Q: The target is an archaeal ACT domain-containing protein, possibly just one domain of it.

Target sequence: MTADSETKEIKITPVGLDEQRKPIKLRITMEDAPGSLAKIASTFGSLGISLMYGESVIIEKEKKAMWTVISPTPDISLDELEQKLKDEGDALNVEVVPL

Starting nanobody, numbered sequentially: EVQLQASGGGLVQAGGSLRLSCAASGRTYDSLLMAWFRQAPGKEREFVTAINLFFGGTSYTDSVKGRFTISRDNAKNTVYLEMNSLKPEDTAVYYCATSRRFEIGKPPPPELFDYWGQGTQVTVSS

This is the structural model for those sequences.
């Protein structure tokens, strides 16, 4: 802090919190079946991504489920992440949504 | 529908050890978190420890850190709670629970959990 300390300016120096490290929120649709969620989780694991939040919800029993996750900023592009989730995780849809 | 069976409780002397098990059956494939809670007579149910079922991260309430260890058998829907250096304050009914939700950095509130086991009594005598 090199400025008016009396004005109670708070120096915010978030460790690793530049714009490149903002988390993203995803909605991932998949089949509601044994193993579906595990394939999605395994895809994040293979990319070295530790999810910050996750919730699974059944949209249509035995047909469609959705996983809402908050991920740290990935090292790959969002298009590449979506493609891997579809190809390796068998995701039906991947949507980036507001936090 | 998930059914949870907690077992392994009993009477033990202070300083002793117990190992609890929580076996899950039914529709378990979308559970993300398993946890142990405890409830002493006349008190509210409190969080003890949790494990993320896909990524392995664990969390513990402060009063059990270094004494309790949560773990999971890789091949099945069972978690364990190894309790060492037990104190009379640890006397409670221990409940396991599962959730389709997890969040890093917070002790999970009971409302996060979708399914609960019946519990197993742990009694630690002086």
């Amino acid at each position: 802090m090199t400025a008016d300390s009396e004005t109670k300016e708070i120096k915010i120096t978030p460790v690793g919190l530049d714009e490149q490290r903002k988390p993203i929120k995803l909605r991932i649709t998949m089949e509601d079946a044994p193993g579906s969620l595990a394939k999605i989780a395994s895809t994040f694991g293979s990319l070295g991504i530790s999810l910050m939040y996750g919730e699974s919800v059944i949209i249509e029993k035995e047909k469609k489920a959705m996983w809402t996750v908050i991920s740290p900023t990935p090292d790959i592009s969002l298009d590449e992440l979506e493609q891997k989730l579809k190809d390796e995780g068998d995701a039906l849809n991947v949507e980036v949504v507001p936090l | 529908e998930v059914q949870l069976q907690a077992s392994g409780g009993g009477l033990v002397q202070a300083g002793g050890s117990l190992r609890l098990s929580c076996a899950a059956s039914g529709r378990t494939y979308d559970s993300l978190l398993m946890a142990w809670f405890r409830q002493a007579p006349g008190k509210e149910r409190e969080f003890v420890t949790a494990i993320n079922l896909f990524f392995g991260g664990t969390s513990y309430t402060d009063s059990v850190k270094g004494r309790f260890t949560i773990s999971r058998d890789n091949a099945k829907n069972t978690v364990y709670l190894e309790m060492n250096s037990l104190k009379p304050e640890d006397t409670a009914v221990y409940y396991c629970a599962t959730s389709r939700r997890f969040e890093i950095g917070k002790p999970p509130p009971p409302e996060l959990f979708d399914y609960w086991g019946q519990g197993t009594q742990v009694t630690v005598s002086s």

A: All structures and binding effects discussed here are computed, and none is measured.

Q: What does Phe102Leu/Glu103Gln do in the binder's CDR3?

A: Predicted affinity decreases sharply, and no reliable pose emerges. In the parent, Phe102 lies against target Leu51, Tyr53 and Gly54 and pairs backbones with Gly54, while Glu103 touches Tyr53. Leucine may cover this strand less well than a flat ring, but the changes cannot be separated.

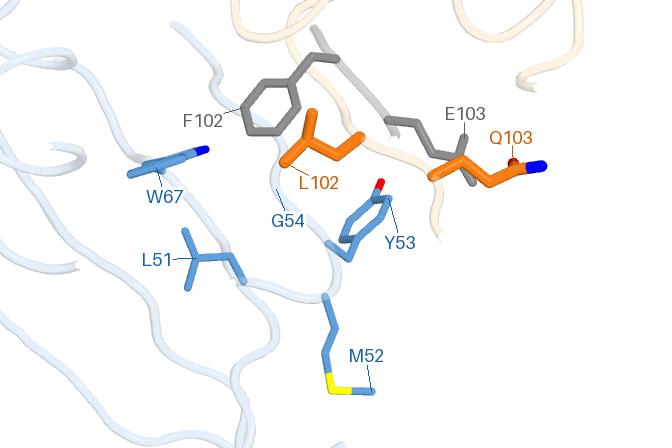
Phe102Leu/Glu103Gln near target Leu51, Tyr53 and Gly54, with old side chains gray, new ones orange and target residues blue. The close-ups each come from a single predicted structure, whose polar contacts are dashed; the text goes by what most predictions agree on, which may be fewer bonds.

Q: And Phe55Leu/Phe102Tyr?

A: The modelled interface deteriorates badly, leaving the binder's placement uncertain. The parent's Phe55, in CDR2, meets target Ala41, Leu51 and Trp67. Leucine may underfill that hydrophobic patch, or the hydroxyl added at 102 may lack room.

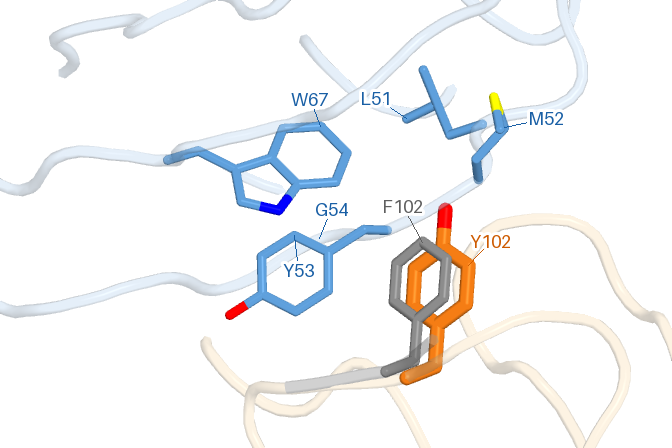
Phe102Tyr beside target Leu51, Tyr53, Gly54 and Trp67.

Q: What about Leu32Asp/Phe54Leu?

A: This is predicted to impair binding severely, with no trustworthy pose. Binder Leu32, in CDR1, contacts target Leu37, Gly54, Glu55 and Trp67; binder Phe54, in CDR2, covers target Leu37, Ala38 and Ala41. Burying aspartate near the acidic Glu55 could be costly, though neither change is isolated.

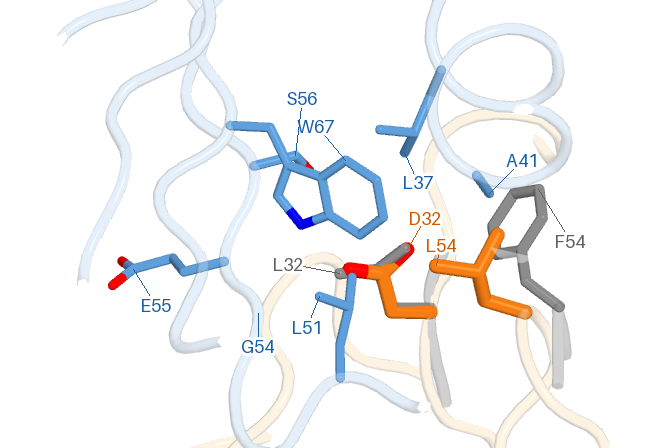
Leu32Asp/Phe54Leu, overlaid on the parent's pose, near target Leu37, Ala41, Glu55 and Trp67.

Q: How does Leu32Phe/Phe102Lys fare?

A: Predicted affinity falls steeply, and the docking is unresolved. Phenylalanine may crowd the space beside target Trp67, while lysine brings a charge where the parent's ring covers target Leu51 and Tyr53.

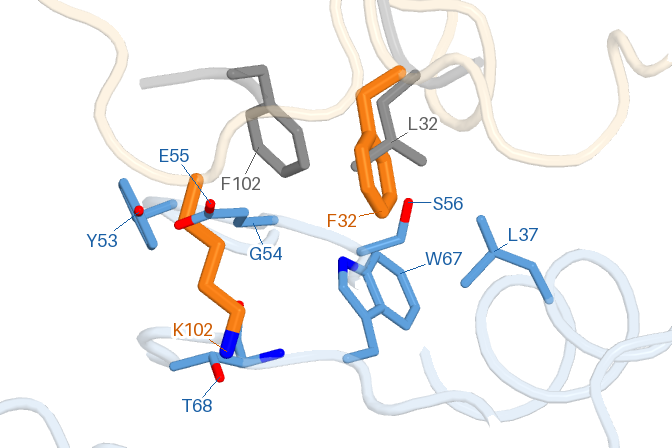
Leu32Phe/Phe102Lys, superimposed on the parent's pose, near target Leu37, Tyr53, Gly54 and Trp67.

Q: What happens with Glu103Arg/Ile104Leu?

A: Predicted binding is essentially unchanged, so the parent stays. Arg103 only grazes target Met52 and Tyr53, whereas glutamate rested on Tyr53. Leu104 keeps isoleucine's packing and backbone hydrogen bond with Met52. Tolerating a charge reversal suggests that position 103 is fairly exposed.

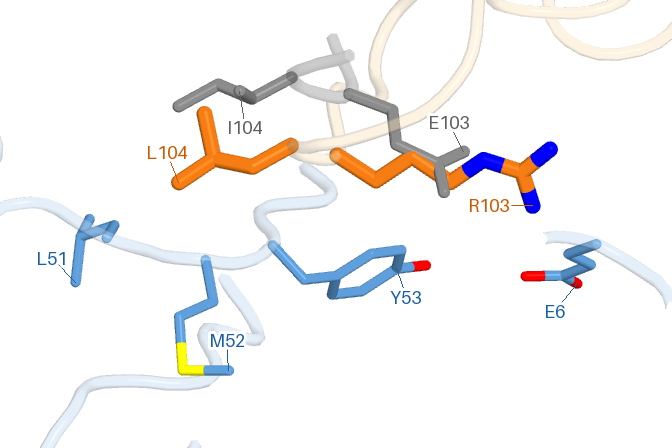
Glu103Arg/Ile104Leu beside target Met52 and Tyr53.

Q: And Leu32His/Arg100His?

A: Predicted affinity increases, and this variant becomes the parent. His32 gives up target Leu37 and Glu55 but sits against Gly54, Ser56 and Trp67, hydrogen bonding to the tryptophan. In CDR3, His100 retains arginine's backbone pairing with target Ser56 and adds packing and a hydrogen bond with Glu55. These polar contacts may outweigh binder Phe55 losing touch with Trp67, although the histidines share the credit.

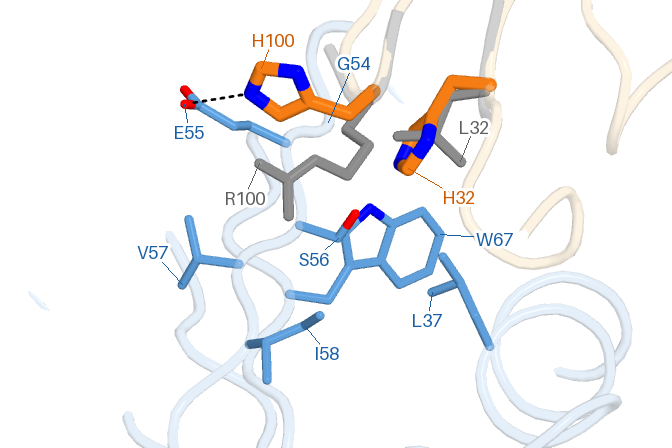
Leu32His/Arg100His near target Gly54, Glu55, Ser56 and Trp67.

Q: What does Asp30Tyr/Phe102Met do?

A: It is predicted to diminish binding. In CDR1, Asp30 only brushes target Leu37 and Ser56; tyrosine packs against both, reaches Ile58 and Ala65, and hydrogen bonds to Asp32 and Ser56. Met102 keeps the backbone bond to target Gly54 but shifts its packing from Gly54 to Met52. Meanwhile, binder Tyr29 loses its bond to target Asp32, and binder Phe54 and Phe55 lose target Ala38 and Ala41, respectively. The new contacts seem to come at their neighbours' expense.

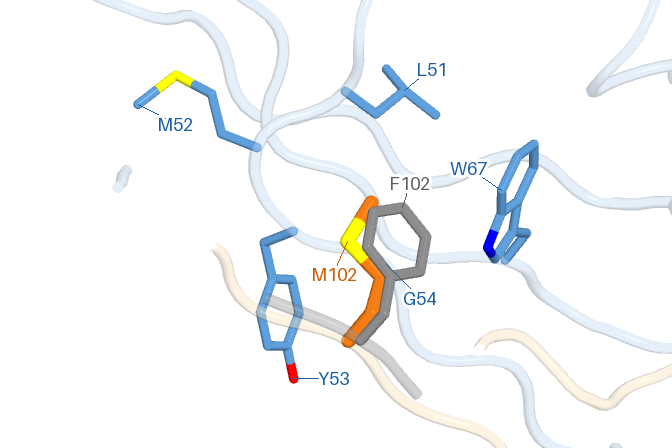
Phe102Met beside target Leu51, Met52, Tyr53 and Gly54.

Q: How about Phe55Gln/Phe102Pro?

A: A large drop in affinity is predicted, without a dependable pose. Glutamine puts a polar group where the parent's ring meets target Ala41 and Leu51. Proline lacks the backbone NH, which could disrupt pairing with target Gly54.

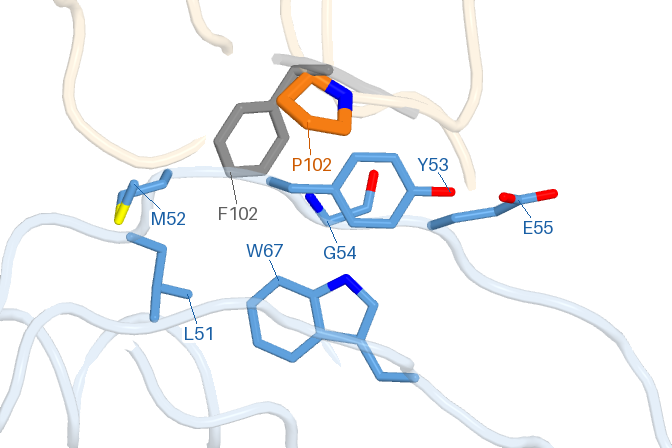
Phe102Pro, placed on the parent's pose, near target Leu51, Tyr53 and Gly54.

Q: What does Phe54Leu do alone?

A: It is predicted to boost binding and is carried forward. Leucine keeps target Leu37 and Ala41 and trades Ala38 for Trp67, so its branched shape may fit better between helix and strand. This also points to aspartate as the likelier problem in Leu32Asp/Phe54Leu.

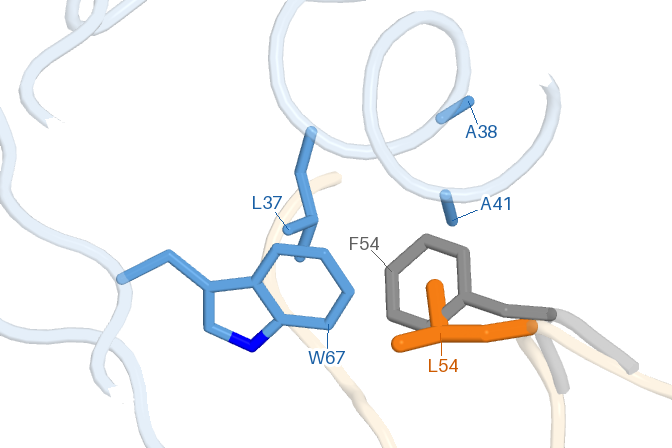
Phe54Leu among target Leu37, Ala38, Ala41 and Trp67.

Q: And His32Tyr?

A: The modelled interface deteriorates greatly, with no convincing pose. Histidine nestles against target Gly54 and Ser56 and hydrogen bonds to Trp67. Tyrosine is probably too large for that space.

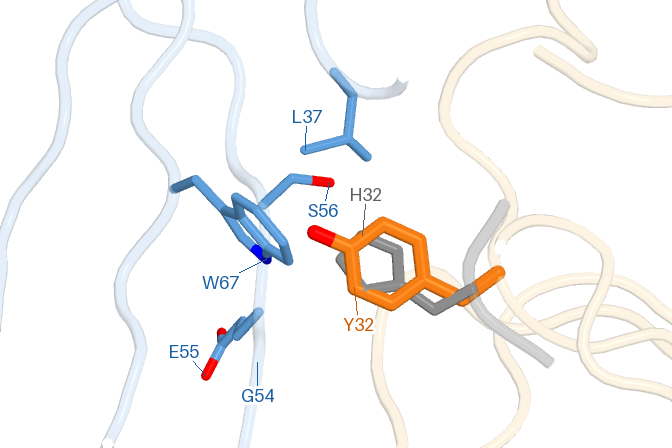
His32Tyr near target Gly54, Ser56 and Trp67.

Q: What follows from Asp30Gly/Leu54Phe?

A: Predicted affinity decreases markedly. Gly30 makes a backbone hydrogen bond to target Ser56, which aspartate only skimmed. Binder Phe54 regains target Ala38 but loses Trp67, undoing the earlier gain. Glycine may also loosen CDR1; the contacts alone do not explain so large a loss.

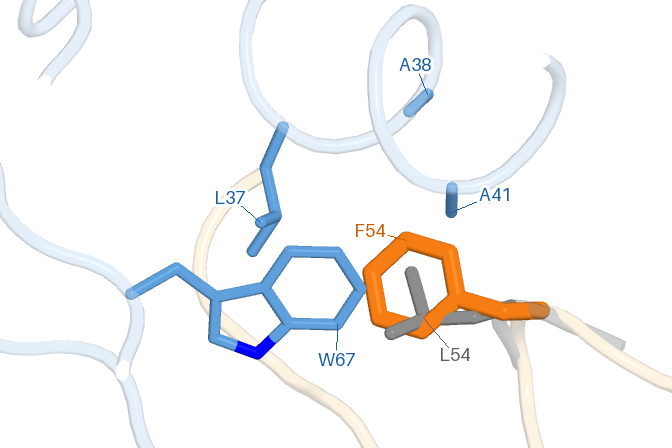
Leu54Phe beside target Leu37, Ala38, Ala41 and Trp67.

Q: What about His100Asp?

A: Predicted affinity holds about level, and histidine stays. Aspartate preserves the backbone pairing with target Ser56 but loses the packing and hydrogen bond with Glu55, while binder His32 loses its packing against Trp67. The backbone therefore seems to matter most at position 100, hinting that His32 drove the double histidine gain.

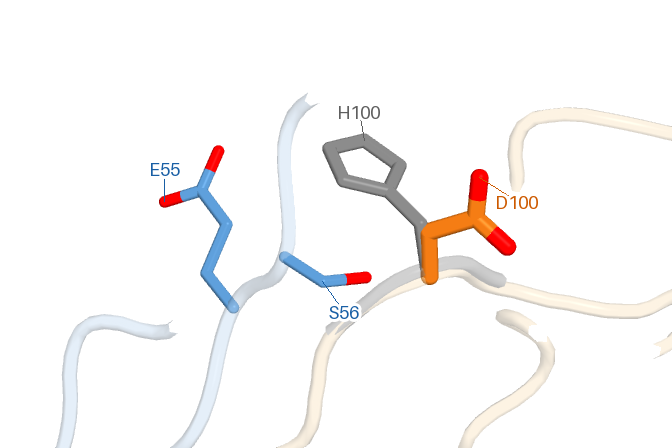
His100Asp next to target Glu55 and Ser56.

Q: And Arg27Phe/Phe102Ile?

A: These changes are predicted to impair binding heavily, and no pose is credible. The parent's Arg27, in CDR1, contacts target Ile58 and forms a salt bridge with Asp32, which phenylalanine cannot make. Isoleucine also removes the ring over target Leu51, Tyr53 and Gly54. Either loss could be responsible.

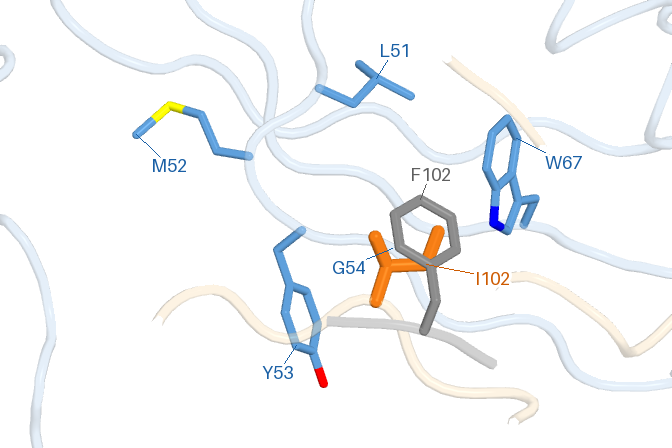
Phe102Ile near target Leu51, Tyr53 and Gly54.

Q: How does Glu103Ile/Ile104Glu turn out?

A: The modelled interface improves, giving a new parent. Ile103 only lightly meets target Met52 and Tyr53, where glutamate lay against Tyr53. Glu104 keeps the packing and backbone bond with Met52, and binder His100 loses its hydrogen bond to target Glu55. These contacts do not account for the gain.

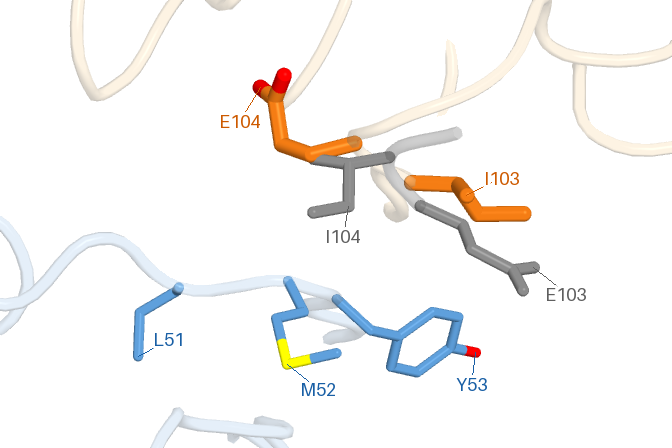
Glu103Ile/Ile104Glu beside target Met52 and Tyr53.

Q: What does Phe55Arg/Ile103Val do?

A: It is predicted to diminish binding drastically, leaving no reliable pose. In this parent, Phe55 sits among target Ala41, Phe44, Leu51 and Trp67, a poor environment for a charge. Arginine is the likelier cause, since position 103 makes so little contact.

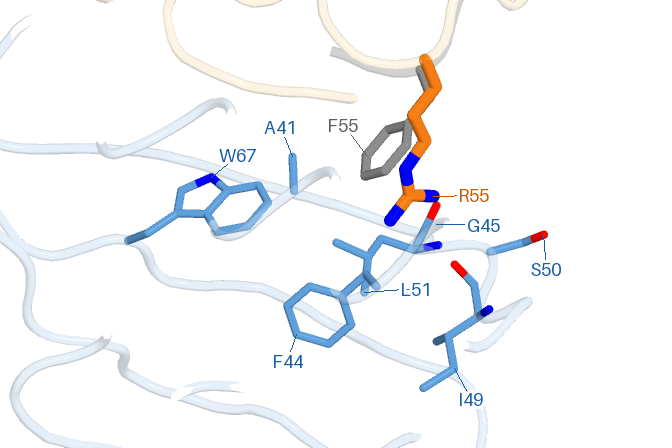
Phe55Arg, overlaid on the parent's pose, among target Ala41, Phe44, Leu51 and Trp67.

Q: And His32Leu/Leu54Phe?

A: Predicted affinity drops substantially. Binder Leu32 still touches target Gly54, Ser56 and Trp67 and adds Glu55, but cannot make histidine's hydrogen bond. Binder Phe54 again exchanges Trp67 for Ala38. New contacts elsewhere, with target Ser56 and Tyr53, do not compensate, which suggests that the fit around Trp67 matters more.

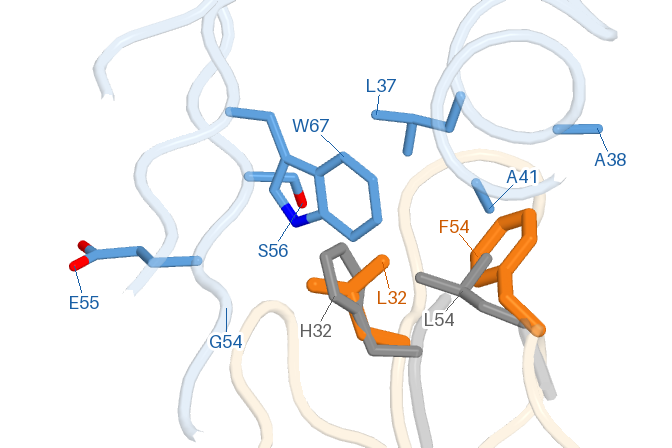
His32Leu/Leu54Phe near target Leu37, Ala41, Gly54 and Trp67.

Q: What about Arg101Asn?

A: This CDR3 change is predicted to impair binding, so arginine stays. Both residues rest against target Glu55. Asparagine is shorter and neutral, so it may forfeit an electrostatic attraction, although no salt bridge is modelled.

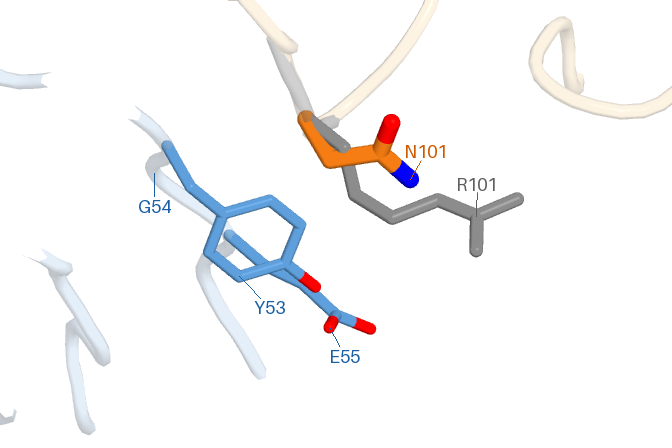
Arg101Asn beside target Tyr53, Gly54 and Glu55.

Q: Which design is best overall?

A: The one carrying Leu32His/Phe54Leu/Arg100His/Glu103Ile/Ile104Glu. Its predicted affinity is far above the starting nanobody's, and its interface is confidently modelled.

Final sequence: EVQLQASGGGLVQAGGSLRLSCAASGRTYDSHLMAWFRQAPGKEREFVTAINLLFGGTSYTDSVKGRFTISRDNAKNTVYLEMNSLKPEDTAVYYCATSHRFIEGKPPPPELFDYWGQGTQVTVSS

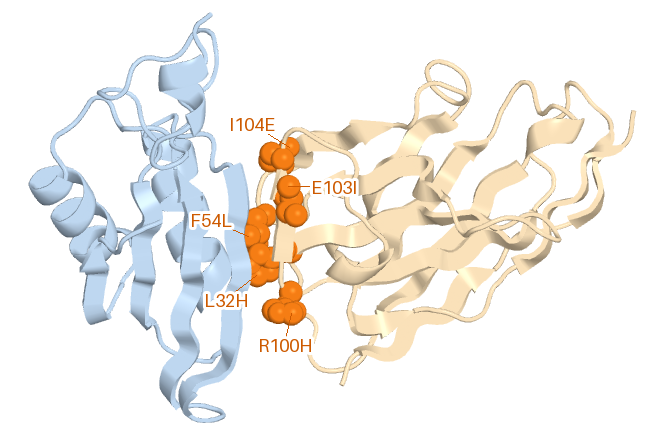
The final complex, with the target pale blue, the binder pale orange and side chains that differ from the start as orange spheres.

Q: What does this target want from a binder?

A: The predictions favor a CDR3 that pairs backbones with the target strand, joining binder positions 100, 102 and 104 to target Ser56, Gly54 and Met52. Side chains at 100, 103 and 104 have some latitude, with Ile103 and Glu104 preferred as a pair, and arginine is preferred at 101, beside target Glu55.

Around target Trp67, they favor a compact, hydrogen-bonding histidine at binder position 32, leucine at 54 and phenylalanine at 55 for the hydrophobic patch. Phe102 is worth keeping, as is Arg27 opposite target Asp32.

They disfavor bulkier rings or a negative charge at binder position 32, polar or charged groups at 55, and substitutions at 102. Apart from His32Tyr, those warnings rest on paired changes, so the blame on any one residue remains an inference.